# Changes to a nanobody against a BrnT family toxin

Our target is a BrnT family toxin: MKFEWDENKRRANIRKHGVDFVDAASIFDGDVVVILDDRFEYGEARYIAFGLLRGKSIKVIVVAYTERGGNVRIISARKALKHEESFYFEQIAD

Our starting binder is a nanobody, numbered sequentially along its chain: EVQLVESGGGLVQPGRSLTLSCAASGFTVRPYFMGWYRQAPGKQRELVAAILREYTSIADSVKGRFTISRDNAKNSIYLQMNSLRPEDTALYYCAAHSLDSETDYWGQGTQVTVSS

Modelled complex:
Amino acid sequence: MKFEWDENKRRANIRKHGVDFVDAASIFDGDVVVILDDRFEYGEARYIAFGLLRGKSIKVIVVAYTERGGNVRIISARKALKHEESFYFEQIAD
Amino acid sequence: EVQLVESGGGLVQPGRSLTLSCAASGFTVRPYFMGWYRQAPGKQRELVAAILREYTSIADSVKGRFTISRDNAKNSIYLQMNSLRPEDTALYYCAAHSLDSETDYWGQGTQVTVSS
Repeated sequence: MKFEWDENKRRANIRKHGVDFVDAASIFDGDVVVILDDRFEYGEARYIAFGLLRGKSIKVIVVAYTERGGNVRIISARKALKHEESFYFEQIAD
Repeated sequence: EVQLVESGGGLVQPGRSLTLSCAASGFTVRPYFMGWYRQAPGKQRELVAAILREYTSIADSVKGRFTISRDNAKNSIYLQMNSLRPEDTALYYCAAHSLDSETDYWGQGTQVTVSS
């Protein structure tokens, strides 16, 4: 699985959310909950992935992405809110 | 204008059932994180059920008694509450959560009172 992103967006995401896309990509090695994001007409398929980011402490993160030529293009990544965290753990417990 | 309107609350005896409805306007519910919350007097508001596309979750405190569903044609979500208990007495809210902007929309709530 190969990853890509806009470097300016990666730096902005660190400033805004404290999450580096390099680290966010690691959630795809574990249990992820993936949904299709069709809230808007994006012109391409977009997805939201919930997964565990491992580090000094384990946390659930939310990654927006699209597919480009078989690559995962990361658009944004942020820490999950409490209700999103609960939702994630409920799905993987089954 | 985004609006969430709850209905279906009321006074019921223990052991009975109720179905709450939340009708949404101004957006389509299916792709959004939709939740039912409740708040009893003197307690913190808690999430009791959530639905996001094909995925659902139910809080441990009501698992086996409550279920959540969505009707896309009516742009509505529902909370089926079976085997109601006095401790289920609360103001029940419908909420919609944005996945990318942390924007939340809340209904005004519908009261459920479970009493002999």

The structures and binding effects are all model predictions, so experiments might show something different.

## S101G

For S101G, in the binder's CDR3, the predicted outcome is much tighter binding than at the start. The serine has no lasting contact, and the glycine only grazes target R78 and L81. But look at its neighbours: binder L99 now meets target I48, and binder D100 gains a backbone hydrogen bond to target R78. Glycine's flexibility may let the loop settle closer. This becomes our working design.

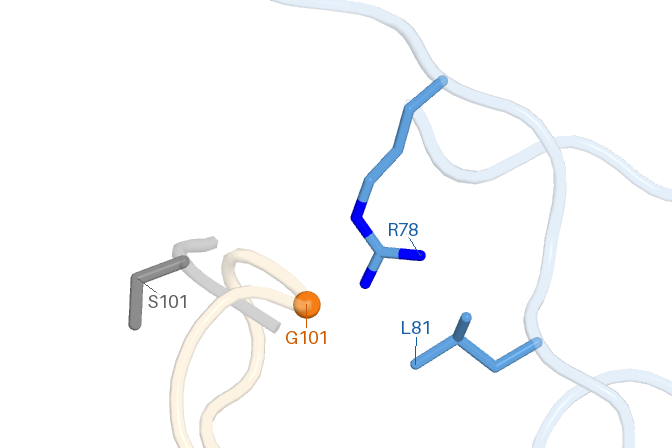
S101G beside target R78 and L81, with the old binder laid onto the new pose, the old side chain gray, the new residue orange and the target's residues blue. Each close-up shows one of several predicted models, with close polar atoms joined by dashes; the description keeps to bonds found in a majority of the models.

## Y55T and L99Y

With Y55T in CDR2 and L99Y in CDR3, predicted affinity falls sharply. Beforehand, binder Y55 covers target V33, I35, F87 and Q91, while binder L99 touches target I48 and makes a backbone hydrogen bond to R78. Afterwards, the binder cannot be placed reliably, so contacts offer no explanation. We keep neither change.

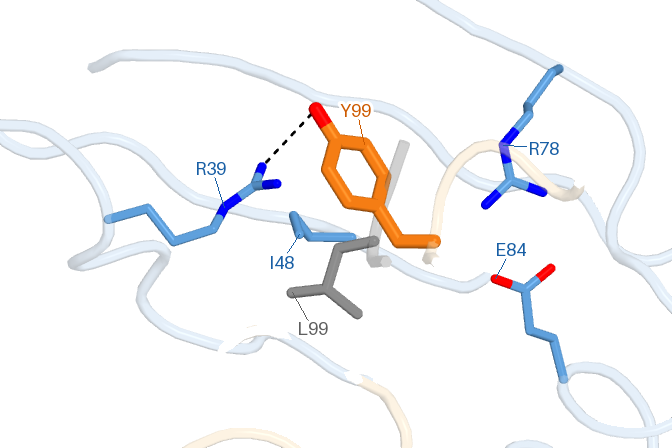
L99Y with target R39, I48, R78 and E84.

## R53A and Y55L

As a result of R53A and Y55L, both in CDR2, computed affinity increases. Alanine keeps the arginine's contact with target I35 but gives up L36 and a salt bridge to D38. Leucine retains target F87 and Q91 while releasing V33 and I35. Elsewhere, binder S57 gains target F87, and binder L99 loses target I48. These are mostly losses, so the contacts don't readily explain the gain. Both changes enter the working design.

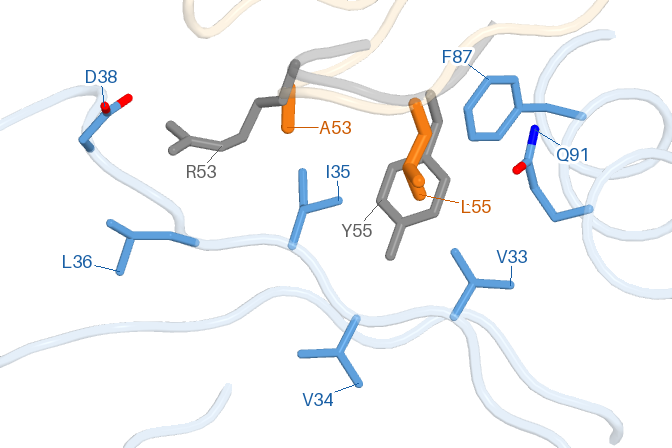
R53A and Y55L with target V33, I35, L36, D38, F87 and Q91.

## L55V and L99I

Binding by the variant with L55V in CDR2 and L99I in CDR3 is predicted to trail far behind that of the working design. Valine still reaches target F87 but loses Q91. Isoleucine keeps the backbone bond to target R78 and adds I48, while the binder's CDR1 contacts rearrange. Both new residues branch close to the backbone, which might strain these loops, but we cannot separate their effects.

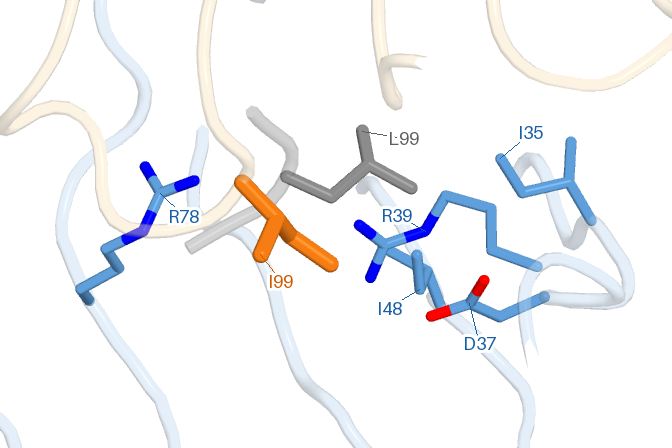
L99I among target I35, D37, R39, I48 and R78.

## L55Y

For L55Y, which puts tyrosine back in CDR2, the prediction is a looser binder than the working design. The ring adds target V33 and I35 to the leucine's F87 and Q91, so touching more of the target is no guarantee of improvement. Perhaps leucine fits this largely hydrophobic patch more comfortably. The comparison also suggests that Y55L contributes to the earlier paired gain.

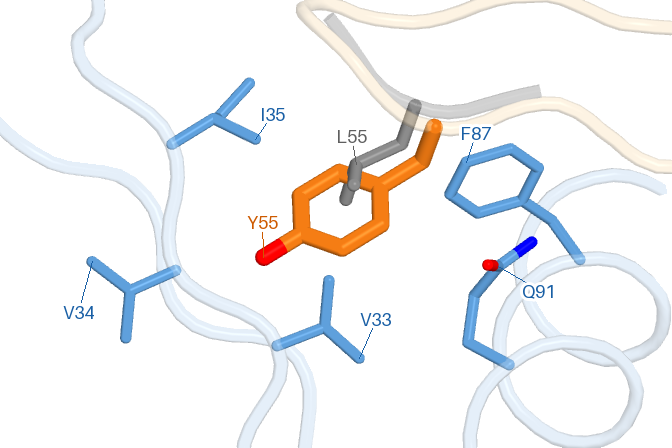
L55Y with target V33, V34, I35, F87 and Q91.

## L55G

With L55G at that same position, the binder's modelled affinity falls. Glycine only brushes target F87 and Q91, where leucine rests against both, and a regained contact between binder L99 and target I48 does not compensate. Taken with tyrosine, this suggests a preference for a medium-sized hydrophobic side chain. Leucine stays.

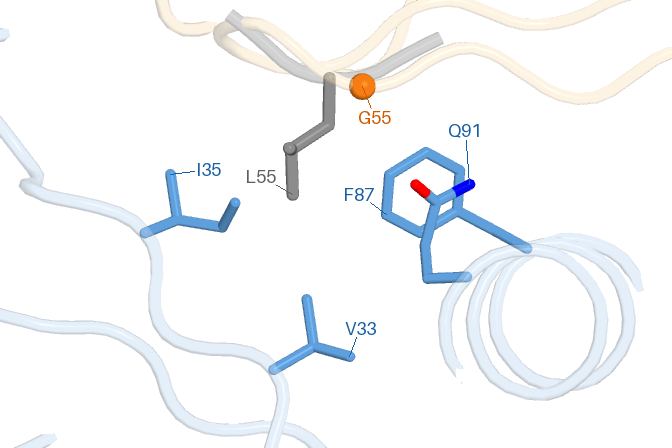
L55G with target V33, I35, F87 and Q91.

## T56L and S57E

As a result of T56L and S57E in CDR2, expected affinity decreases steeply. Binder position 56 loses its backbone hydrogen bond to target Q91. At 57, serine lies against target F87 and E90, whereas glutamate just skims H83 and F87. The whole pose shifts, and binder F33 loses target F87. A negative charge near target E90 may be repelled, although either change could be responsible.

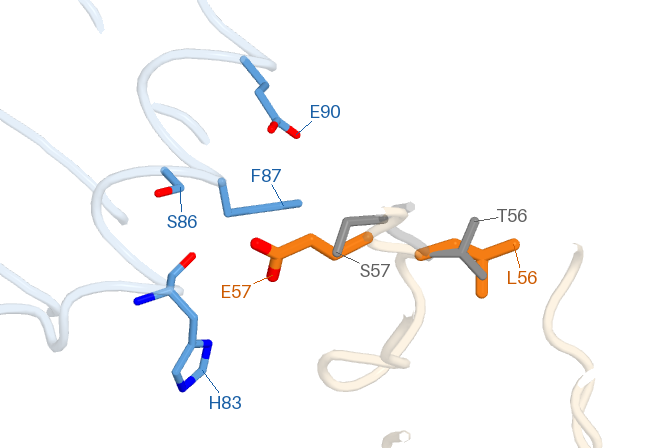
T56L and S57E near target H83, S86, F87 and E90, with the old binder laid onto the new pose.

## A53Y and E102Q

Predicted binding by the variant with A53Y in CDR2 and E102Q in CDR3 resembles that of the working design. Tyrosine keeps target I35 and adds packing and a hydrogen bond with D37. Neutral glutamine, meanwhile, gives up the salt bridge to target K16. A gain and a loss may cancel, or both may matter little. We carry neither forward.

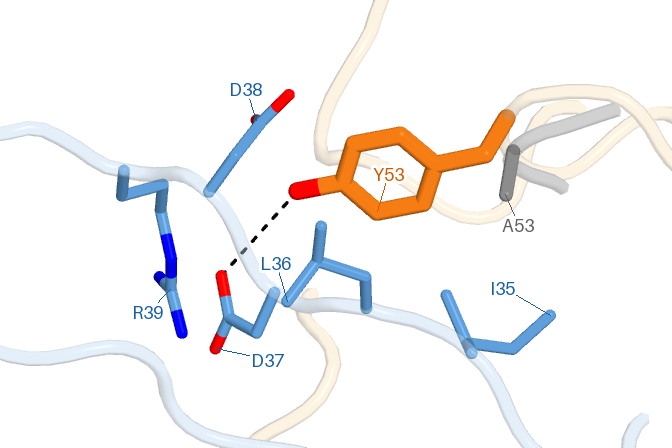
A53Y alongside target I35, L36, D37, D38 and R39.

## L99W

For L99W in CDR3, the computed outcome is a far looser binder. Tryptophan preserves the leucine's backbone bond to target R78 and spreads over I35, R39 and I48. Next door, however, binder D100 loses its own backbone bond to target R78. The bulky ring plausibly gains its contacts by disturbing the loop, and we keep leucine.

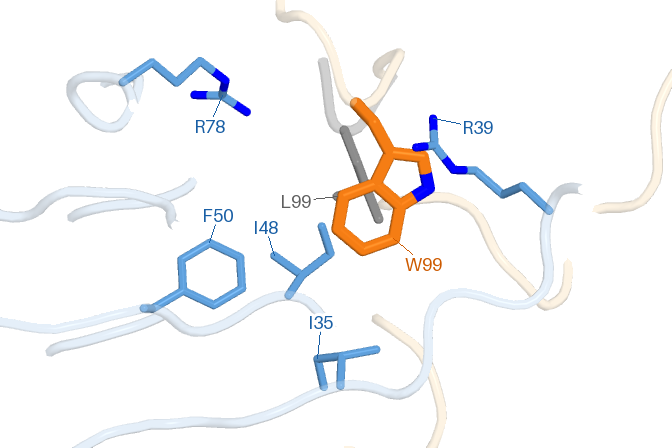
L99W among target I35, R39, I48, F50 and R78.

## R30P

With R30P in CDR1, predicted affinity falls a long way. The arginine's salt bridge to target D38 disappears, and proline hardly reaches R39. Binder V29 and Y32 pick up contacts, but binder P31 loses target R39 and binder D100 loses its bond to target R78. Both the missing charge and proline's rigid backbone could contribute.

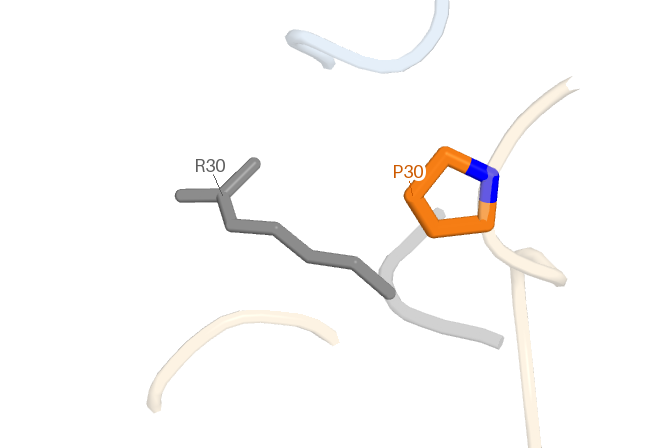
R30P, with the old binder laid onto the new pose and no target residue near enough to draw.

## I58Y and L99V

As a result of I58Y in CDR2 and L99V in CDR3, modelled affinity decreases greatly. Either residue at 58 only grazes target E90. Valine keeps the backbone bond to target R78 and adds R39 and I48, but the binder's CDR1 contacts rearrange and its D100 again loses the bond to target R78. That echoes the tryptophan design, though we cannot rule out a cost from I58Y.

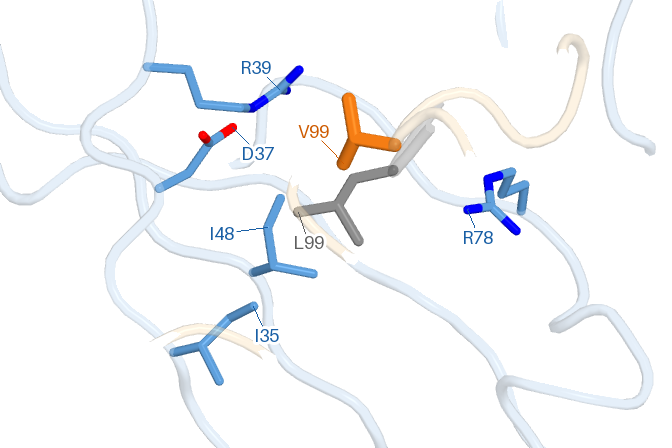
L99V among target I35, D37, R39, I48 and R78.

## H97N

Binding by the H97N variant, changed in CDR3, is expected to fall far short of the working design's. Histidine and asparagine both sit against target H83, so the contacts leave this unexplained. One possibility is that the histidine ring provides a fit that a smaller amide cannot match.

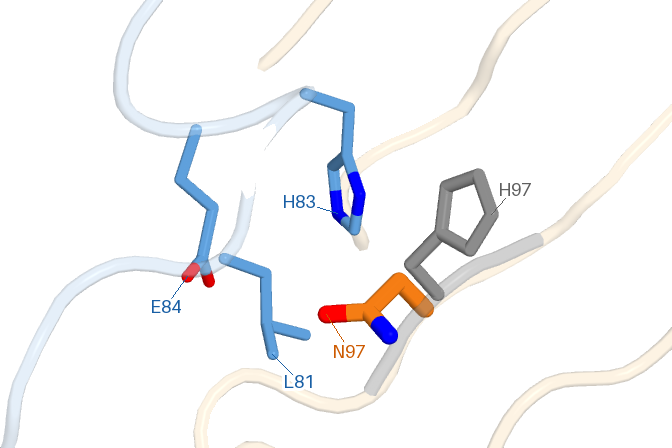
H97N beside target L81, H83 and E84.

## L52V

For L52V in CDR2, the prediction is a tighter binder than the working design. Leucine touches target I35, F50 and F87, while the shorter valine keeps only F87. Notice, though, that binder L55 and L99 now both reach target I35. Trimming this side chain may let others close in on the hydrophobic strand. L52V joins the working design.

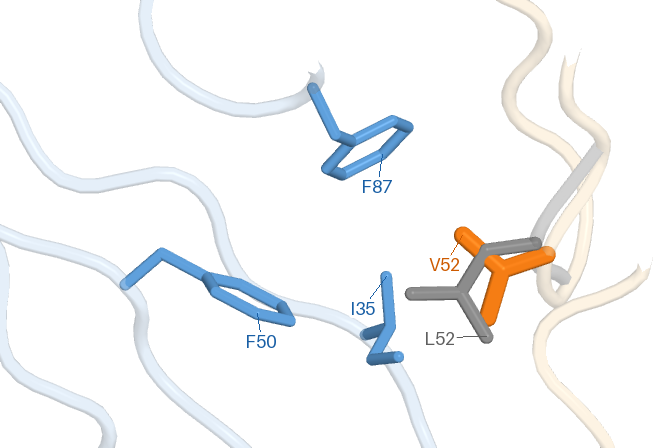
L52V with target I35, F50 and F87.

## P31K and H97L

With P31K in CDR1 and H97L in CDR3, computed affinity drops heavily. In the working design, the proline rests against target R39 and the histidine against target H83. The variant has no dependable pose to inspect. Lysine might be repelled by target R39, and losing the histidine ring may hurt again, but both ideas are inferences.

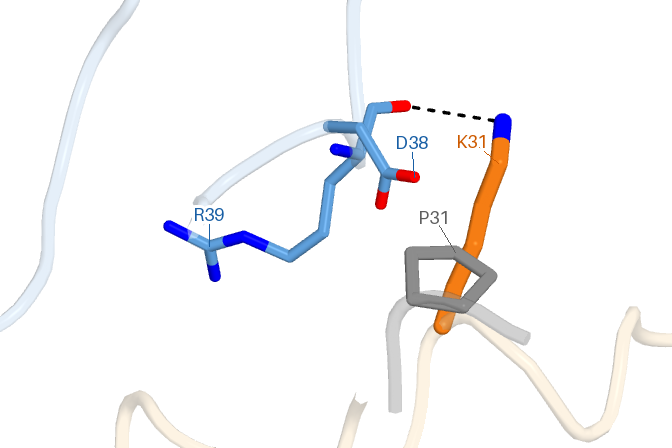
P31K beside target D38 and R39.

## V52W and H97Y

As a result of V52W in CDR2 and H97Y in CDR3, predicted affinity decreases sharply. Tryptophan extends beyond target F87 to I35, F50 and E84, and tyrosine stays on H83. Yet binder L55 and L99 lose target I35, and binder framework residue L47 loses target H83. The larger rings may crowd out their neighbours, though we cannot apportion the loss.

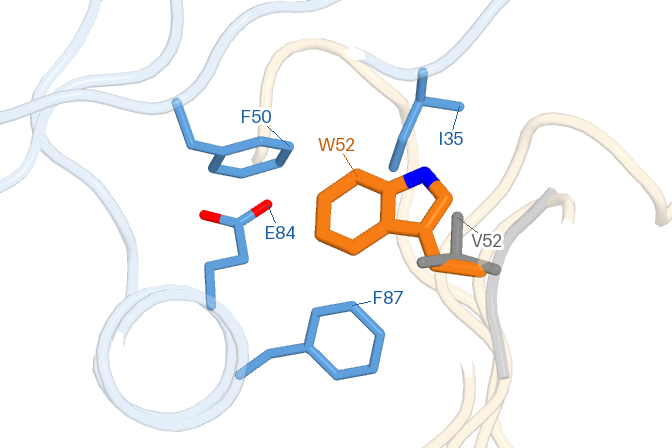
V52W among target I35, F50, E84 and F87.

## F33Y and G101K

Binding by the variant with F33Y in CDR1 and G101K in CDR3 is predicted to lag far behind that of the working design. Beforehand, the phenylalanine lies against target H83 and F87, and the glycine skims R78 and L81. No trustworthy pose emerges afterwards. Burying a hydroxyl or losing glycine's flexibility could each be costly, and we keep neither change.

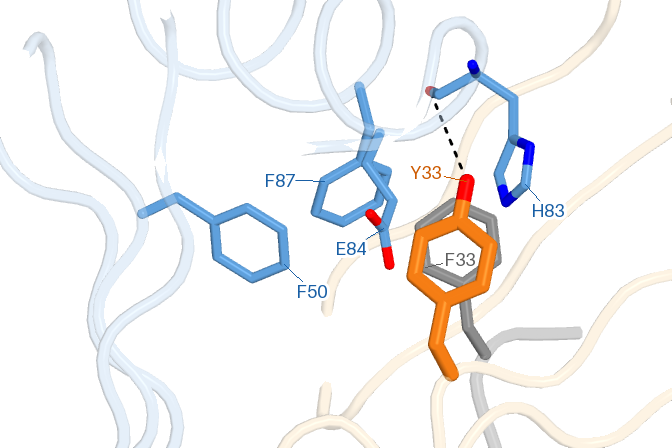
F33Y with target F50, H83, E84 and F87.

## S101G, R53A, Y55L and L52V together

Our best design carries these changes and is predicted to bind far more tightly than the start, with a confidently modelled interface.

Here is its sequence: EVQLVESGGGLVQPGRSLTLSCAASGFTVRPYFMGWYRQAPGKQRELVAAIVAELTSIADSVKGRFTISRDNAKNSIYLQMNSLRPEDTALYYCAAHSLDGETDYWGQGTQVTVSS

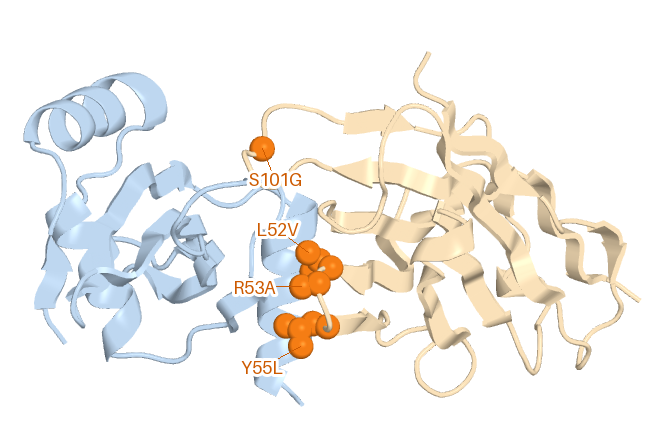
The whole final complex, with the target pale blue, the binder pale orange and the side chains that differ from the start as orange spheres.

So what does this target want? Around its I35 and F87, the predictions favor modest hydrophobic side chains on the binder: valine at 52 and leucine at 55 and 99. Alanine fits at 53, though its own contribution is never isolated. Against target H83, they favor keeping binder H97, accompanied by F33 and L47. They also favor glycine at binder position 101, with L99 and D100 making backbone bonds to target R78, as binder T56 does to target Q91. The preferred design has salt bridges from binder R30 to target D38, binder K63 to target E90 and D94, and binder E102 to target K16.

The predictions argue against proline at binder position 30, tyrosine or glycine at 55, asparagine at 97 and tryptophan at 99. More tentatively, because the changes come in pairs, they disfavor a bulky ring at 52, an acid at 57 and the other replacements tried at 99. On this surface, they favor side chains that fit alongside their neighbours over those that simply touch more of the target.